User: The target is a DUF2642 domain-containing protein from Domibacillus.

Target sequence: MSSSSQDDQNIEHQEKRCDCCCIPGLESELKKLESQVISVITKSDIEFTGRLIRVDSYILVLKDIDEPTPTFIYISLCEISAFIFITPLNS

Starting minibinder: QSLELLRFRFVEIEEDGKTGFFLEAEIRNKKGREYLVTQFMKKPTKTDIDFFKKKIEKLKEEN

This is the structural model for those sequences.
Amino acid sequence: MSSSSQDDQNIEHQEKRCDCCCIPGLESELKKLESQVISVITKSDIEFTGRLIRVDSYILVLKDIDEPTPTFIYISLCEISAFIFITPLNS
Amino acid sequence: QSLELLRFRFVEIEEDGKTGFFLEAEIRNKKGREYLVTQFMKKPTKTDIDFFKKKIEKLKEEN
């Protein structure tokens, strides 16, 4: 950033990308669900369903288990508005 | 009659100064097995809750 304008007034103080990662606890809760099938809803209202392969600070990876061919879906945590999972009761 | 919504709960959780929300729905499928469907998100609106309930109905029909 050789000549950055310091008053961009956007939340560009350092992380304009971080603005979209504002769901508190998202990464930590997703990490508890690795290996489980979940649904992820993005801020553009697109829903992806698959097995949660891994989560890090920036992305998660889903494996679509309903497709005939293995499909891996990479989703930025910044794009996530919600996720859904199912827990068996009374097994 | 093959699937039924047994209970719905809205749970607010505060951890480390952060607030997360769980929408929880307990359902029973046609085999009598019970499941808890949980959605994690920022503070839900009435529309978000309605959308979640519709997704549960769709899931029940496909299982």
């Amino acid at each position: 950033m050789s000549s950055s304008s310091q008053d961009d007034q956007n939340i560009e103080h350092q992380e304009k990308r971080c603005d979209c990662c504002c769901i508190p606890g998202l990464e930590s809760e997703l990490k508890k669900l690795e290996s489980q099938v979940i649904s992820v809803i993005t801020k553009s209202d697109i829903e992806f369903t698959g097995r949660l392969i891994r989560v890090d600070s920036y992305i998660l990876v889903l494996k679509d288990i309903d497709e005939p061919t293995p499909t891996f879906i990479y989703i930025s945590l910044c794009e996530i508005s919600a996720f859904i999972f199912i827990t068996p009761l009374n097994s | 009659q093959s699937l039924e919504l047994l209970r719905f709960r809205f749970v607010e959780i505060e951890e480390d100064g952060k607030t997360g929300f769980f929408l929880e729905a307990e359902i029973r499928n046609k085999k009598g097995r019970e499941y808890l469907v949980t959605q994690f998100m920022k503070k839900p609106t009435k529309t978000d809750i309605d959308f979640f309930k519709k997704k549960i109905e769709k899931l029940k029909e496909e299982n």

All structures and binding outcomes discussed here are computed rather than measured.

Predict the consequence of the binder substitutions Thr19→Tyr/Phe40→His for target engagement.

Model: Much weaker engagement is predicted, with no reliable bound structure. In the starting binder, Thr19 only grazes target Pro24, whereas Phe40, on strand 3, lies against target Ile23, Gly25, Leu26, Glu29 and Phe83. Polar histidine may suit that largely hydrophobic patch poorly, though either substitution could be responsible.

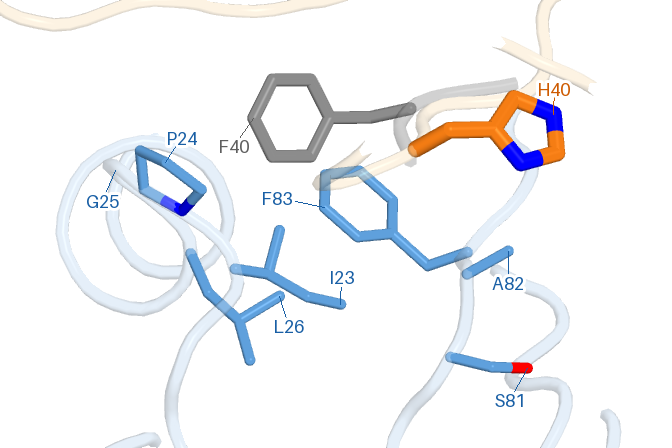
Phe40→His, overlaid on the earlier pose near target Ile23, Leu26 and Phe83, with the old side chain gray, the new one orange and target residues blue. Throughout, dashed lines are the polar contacts of just the one model drawn; the discussion ignores those that don't recur across predictions.

User: Does the Val37→Leu variant hold on to the target more tightly?

Model: Seemingly not; its predicted grip loosens. On strand 3, valine touches target Ile86, and leucine reaches Ile84 as well. The added contact does not explain the decline.

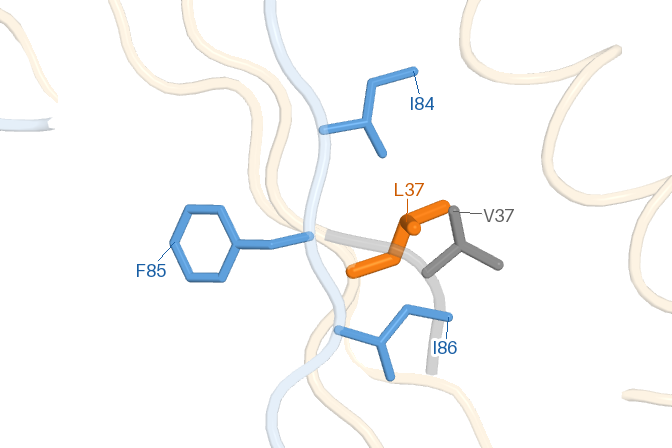
Val37→Leu beside target Ile84, Phe85 and Ile86.

User: Rate Lys55→Asp: helps, hurts, or neutral?

Model: It hurts predicted binding badly. Lys55, on the binder's helix, forms a salt bridge with target Glu47 and rests against Ile84. Aspartate yields no dependable complex, plausibly because it puts a negative charge near that glutamate.

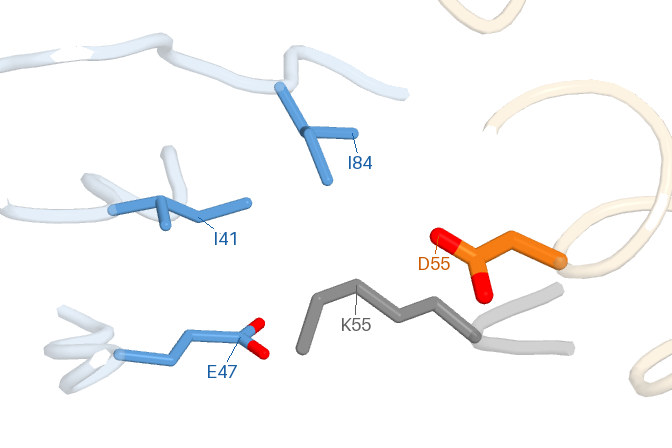
Lys55→Asp near target Ile41, Glu47 and Ile84.

User: Predict the direction in which Lys42→Ala shifts affinity for the target.

Model: Upward; predicted affinity rises. This loop position touches target Ile23 both before and after. A small nonpolar side chain may be a better neighbour for isoleucine than a long, charged one. This variant becomes the parent sequence.

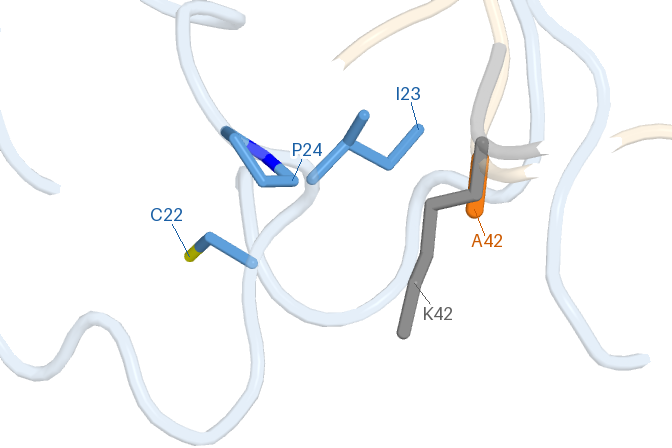
Lys42→Ala beside target Cys22, Ile23 and Pro24.

User: What does Lys18→Phe/Glu34→Tyr/Leu59→Arg do to target engagement?

Model: Engagement is expected to be far weaker, and no credible bound arrangement emerges. In the parent sequence, Lys18 touches target Pro24, Glu34 pairs its backbone with target Leu89, and Leu59 leans from the helix onto target Ile86. A charge at that last, hydrophobic contact could be costly, but its effect is not isolated.

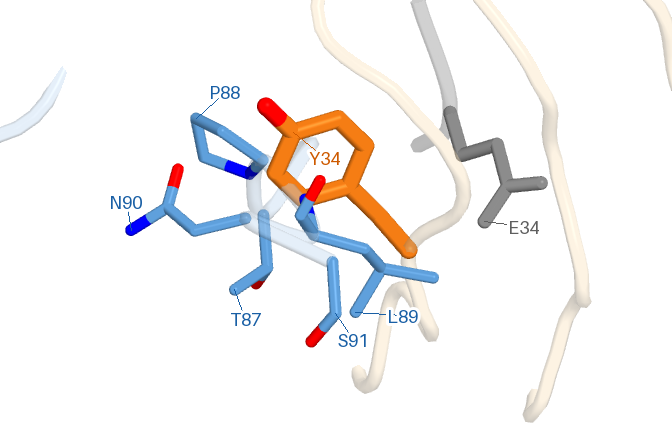
Glu34→Tyr, overlaid on the earlier pose near target Pro88, Leu89 and Asn90.

User: Does the Glu26→Tyr/Leu36→Gln variant hold on more tightly?

Model: Seemingly not; its modelled grip stays similar. Both strand positions still touch target Leu89, and position 36 keeps its backbone hydrogen bond with target Thr87, which may explain the tolerance. Elsewhere, binder Asp48 gains a hydrogen bond to target Ser81 and binder Phe51 meets target Ile41 and Glu47, while binder Phe40 leaves target Gly25. Neither substitution is kept.

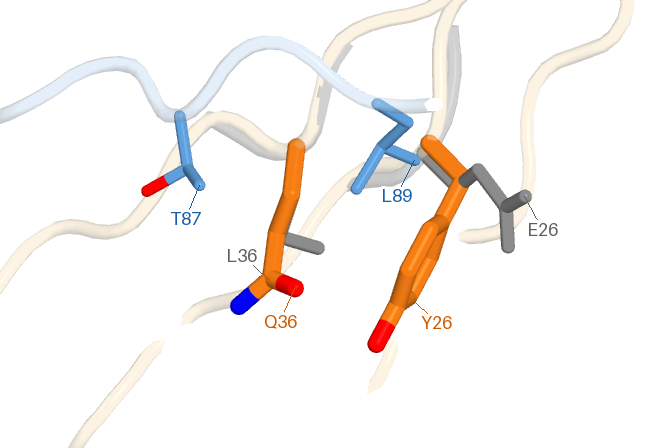
Leu36→Gln/Glu26→Tyr beside target Thr87 and Leu89.

User: Rate Glu34→Asp/Tyr35→Thr: helps, hurts, or neutral?

Model: It hurts severely in the prediction, leaving the binder without a trustworthy placement. In the parent sequence, Glu34 contacts target Leu89 and pairs with its backbone, while Tyr35 covers target Ile86 and Pro88. Shortening both side chains may strip away packing that secures this end of strand 3.

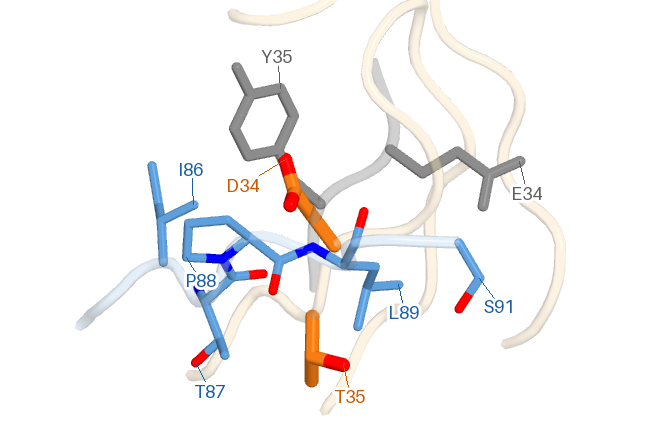
Tyr35→Thr/Glu34→Asp, overlaid on the earlier pose near target Ile86, Pro88 and Leu89.

User: In which direction does Glu15→Lys/Gly20→Tyr/Lys54→Arg shift affinity?

Model: Upward; computed affinity rises. Gly20, on binder strand 2, only brushes the target, but tyrosine lies against target Gly25, Leu26 and Glu29 and hydrogen-bonds to that glutamate. On the helix, Arg54 forms a salt bridge with target Glu47, where lysine has no lasting contact. Position 15 makes no steady contact either way. Nearby packing shifts too: binder Phe40 trades target Ile23 and Gly25 for Phe85.

The tyrosine and arginine are plausible contributors, though their shares are unknown. All three substitutions enter the parent sequence.

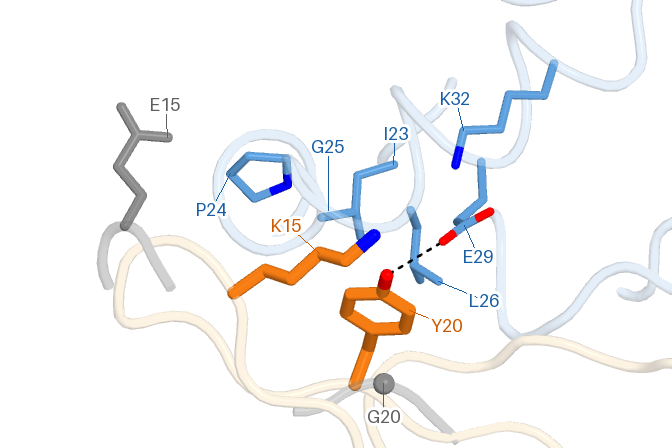
Gly20→Tyr/Glu15→Lys with target Gly25, Leu26, Glu29 and Lys32.

User: Predict the consequence of Phe40→Val/Phe52→Ala/Leu59→Ile for engagement.

Model: Probably far weaker engagement, with no convincing complex predicted. In the parent sequence, Phe40 meets target Glu29, Phe83 and Phe85, while helix residues Phe52 and Leu59 meet target Ile84 and Ile86, respectively. Removing two aromatic rings likely leaves this hydrophobic surface poorly covered.

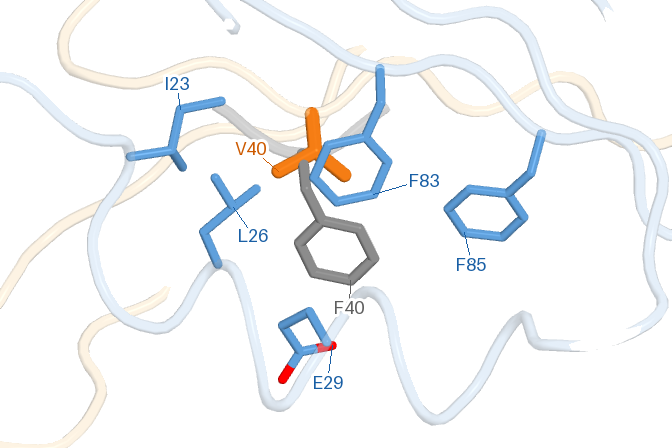
Phe40→Val near target Leu26, Glu29, Phe83 and Phe85.

User: Does the Phe40→Tyr variant hold on more tightly?

Model: Seemingly not; its predicted grip loosens sharply, and its placement becomes uncertain. Tyrosine adds only a hydroxyl, so the site beside target Phe83 and Phe85 may lack room for it or penalize burying a polar group.

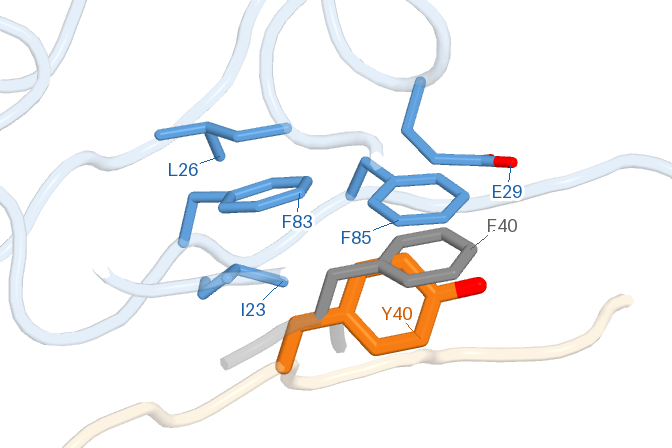
Phe40→Tyr near target Leu26, Glu29, Phe83 and Phe85.

User: Rate Phe51→Leu/Phe52→Tyr: helps, hurts, or neutral?

Model: It hurts modelled binding greatly. On the helix, Phe51 spans target Ser39, Ile41, Glu47 and Ile84, and its neighbour Phe52 also touches target Ile84. Neither replacement keeps a steady contact, and binder Tyr20, Val37 and Phe40 each lose some packing, although contacts with target Ile23 return. The pair of phenylalanines may help seat the binder as a whole.

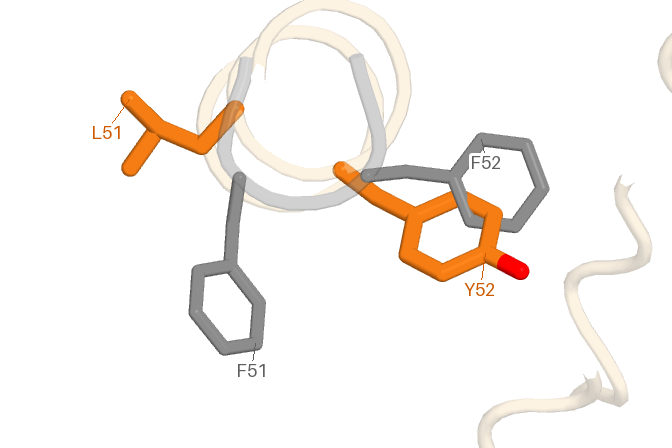
Phe51→Leu/Phe52→Tyr, with the old binder overlaid on the new pose and no target residue close enough to draw.

User: Predict the direction in which Thr38→Gln/Lys55→His shifts affinity.

Model: Upward; affinity is predicted to rise. Position 38 keeps its backbone pairing and packing with target Phe85. His55 stays against target Ile84 but gives up lysine's hydrogen bond to target Ser39 and salt bridge to Glu47, so that bridge appears dispensable here.

Meanwhile, binder Thr47 gains contact with target Ile41 and a hydrogen bond to Asp45, and binder Phe51 reaches target Ala82. The helix may be settling more favorably. Both substitutions join the parent sequence.

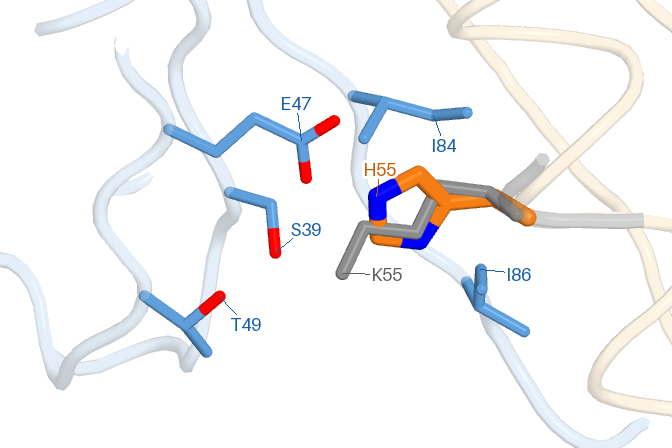
Lys55→His near target Ser39, Glu47 and Ile84.

User: What is the consequence of Arg33→Gln/Gln39→Leu/Arg54→Lys for engagement?

Model: Weaker engagement is predicted. Position 33 remains marginal, and Lys54 preserves the salt bridge to target Glu47. On strand 3, Gln39 touches target Ala82 and Ile84, but leucine retains only Ile84. Binder Tyr20, Val37 and Gln38 also lose packing, suggesting a looser fit that cannot be pinned on one substitution.

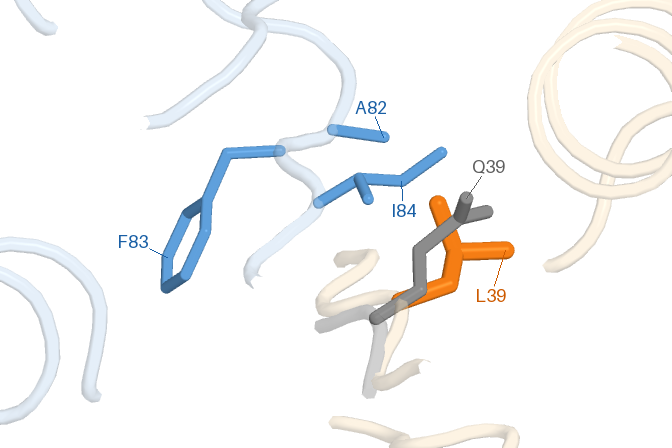
Gln39→Leu beside target Ala82, Phe83 and Ile84.

User: Does the Tyr20→Ser/Gln38→Glu/Arg54→Lys variant hold on more tightly?

Model: Seemingly not; its computed grip is far looser, with no reliable binding geometry. Serine is probably too short to replace tyrosine against target Gly25, Leu26 and Glu29, and glutamate would bring a charge beside target Phe85. Lysine at 54 can still reach target Glu47, as the previous variant shows, but may share the blame.

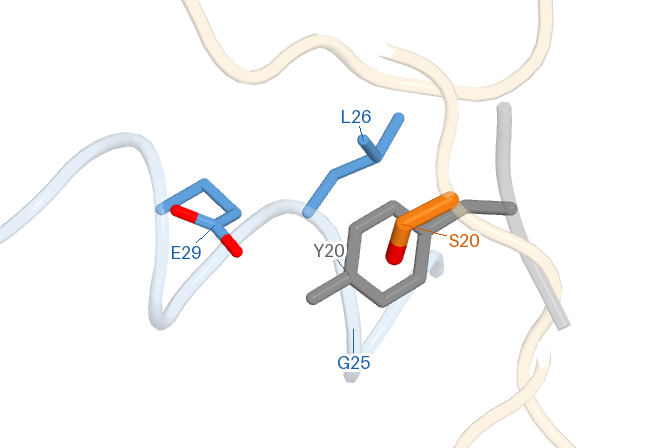
Tyr20→Ser, overlaid on the earlier pose near target Gly25, Leu26 and Glu29.

User: Rate Asp48→Leu/Phe51→His: helps, hurts, or neutral?

Model: Roughly neutral, by prediction. On the helix, Leu48 loses aspartate's hydrogen bond to target Ser81 but adds packing against Ile41. Binder His51 surrenders most of phenylalanine's broad packing yet hydrogen-bonds to target Asp45 and Glu47, while binder Thr47 loses its contacts. Gains and losses may cancel, and the parent sequence stays unchanged.

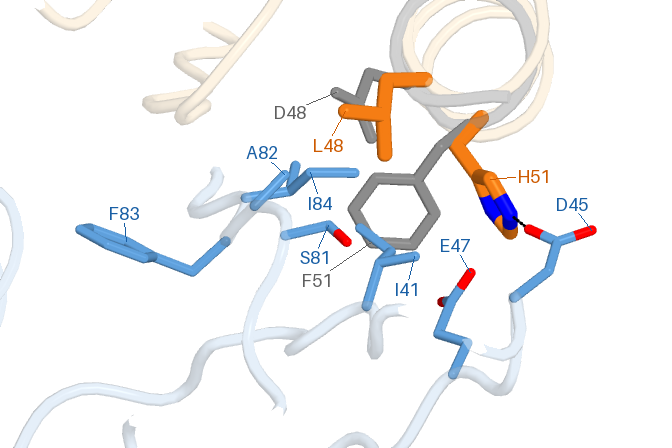
Phe51→His/Asp48→Leu near target Ile41, Asp45, Glu47 and Ser81.

User: Which way does Phe40→Val alone shift affinity?

Model: Downward; expected affinity drops steeply, and no dependable complex results. Valine is hydrophobic but probably too small to replace the ring against target Glu29, Phe83 and Phe85.

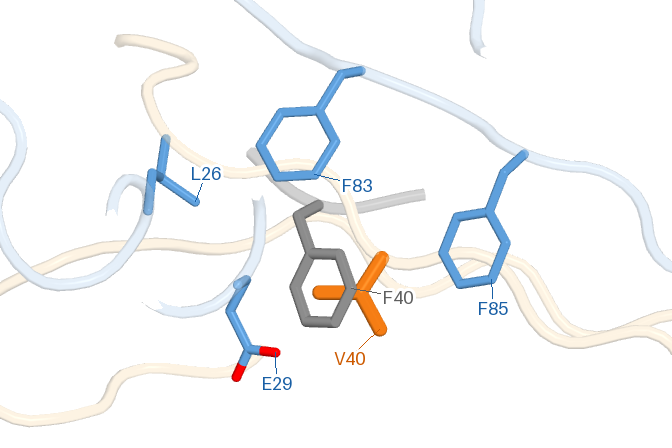
Phe40→Val, overlaid on the earlier pose near target Glu29, Phe83 and Phe85.

User: Which design comes out best, and what does this target want?

Model: The best carries Glu15→Lys/Gly20→Tyr/Thr38→Gln/Lys42→Ala/Lys54→Arg/Lys55→His. Its predicted binding is far better than the starting design's, and its interface is modelled with confidence.

Final sequence: QSLELLRFRFVEIEKDGKTYFFLEAEIRNKKGREYLVQQFMAKPTKTDIDFFKRHIEKLKEEN

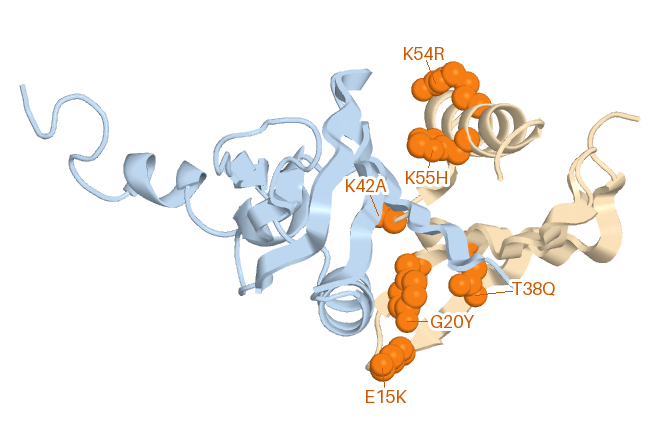
The whole final complex, with the target pale blue, the binder pale orange and side chains that differ from the start as orange spheres.

The predictions favor a binder strand that pairs with the target's backbone from Phe83 to Leu89, through binder positions 34, 36, 38 and 40. Phenylalanine at 40 is the clearest side-chain preference, and valine beats leucine at 37. Tyr35 and Gln39 add packing, though both are tested only in combinations.

Around that strand, the predictions favor a small residue at 42 and, on evidence from grouped substitutions, tyrosine at 20 facing target Glu29. On the helix, they favor Phe51, Phe52, His55 and Leu59 covering target Ile41, Ile84 and Ile86, with binder Arg54 meeting target Glu47. Histidine at 51 is tolerated alongside Leu48.

They argue against tyrosine or valine at 40, aspartate at 55, shortening 34 and 35 together, and changes that pull the helix's aromatic residues off the target.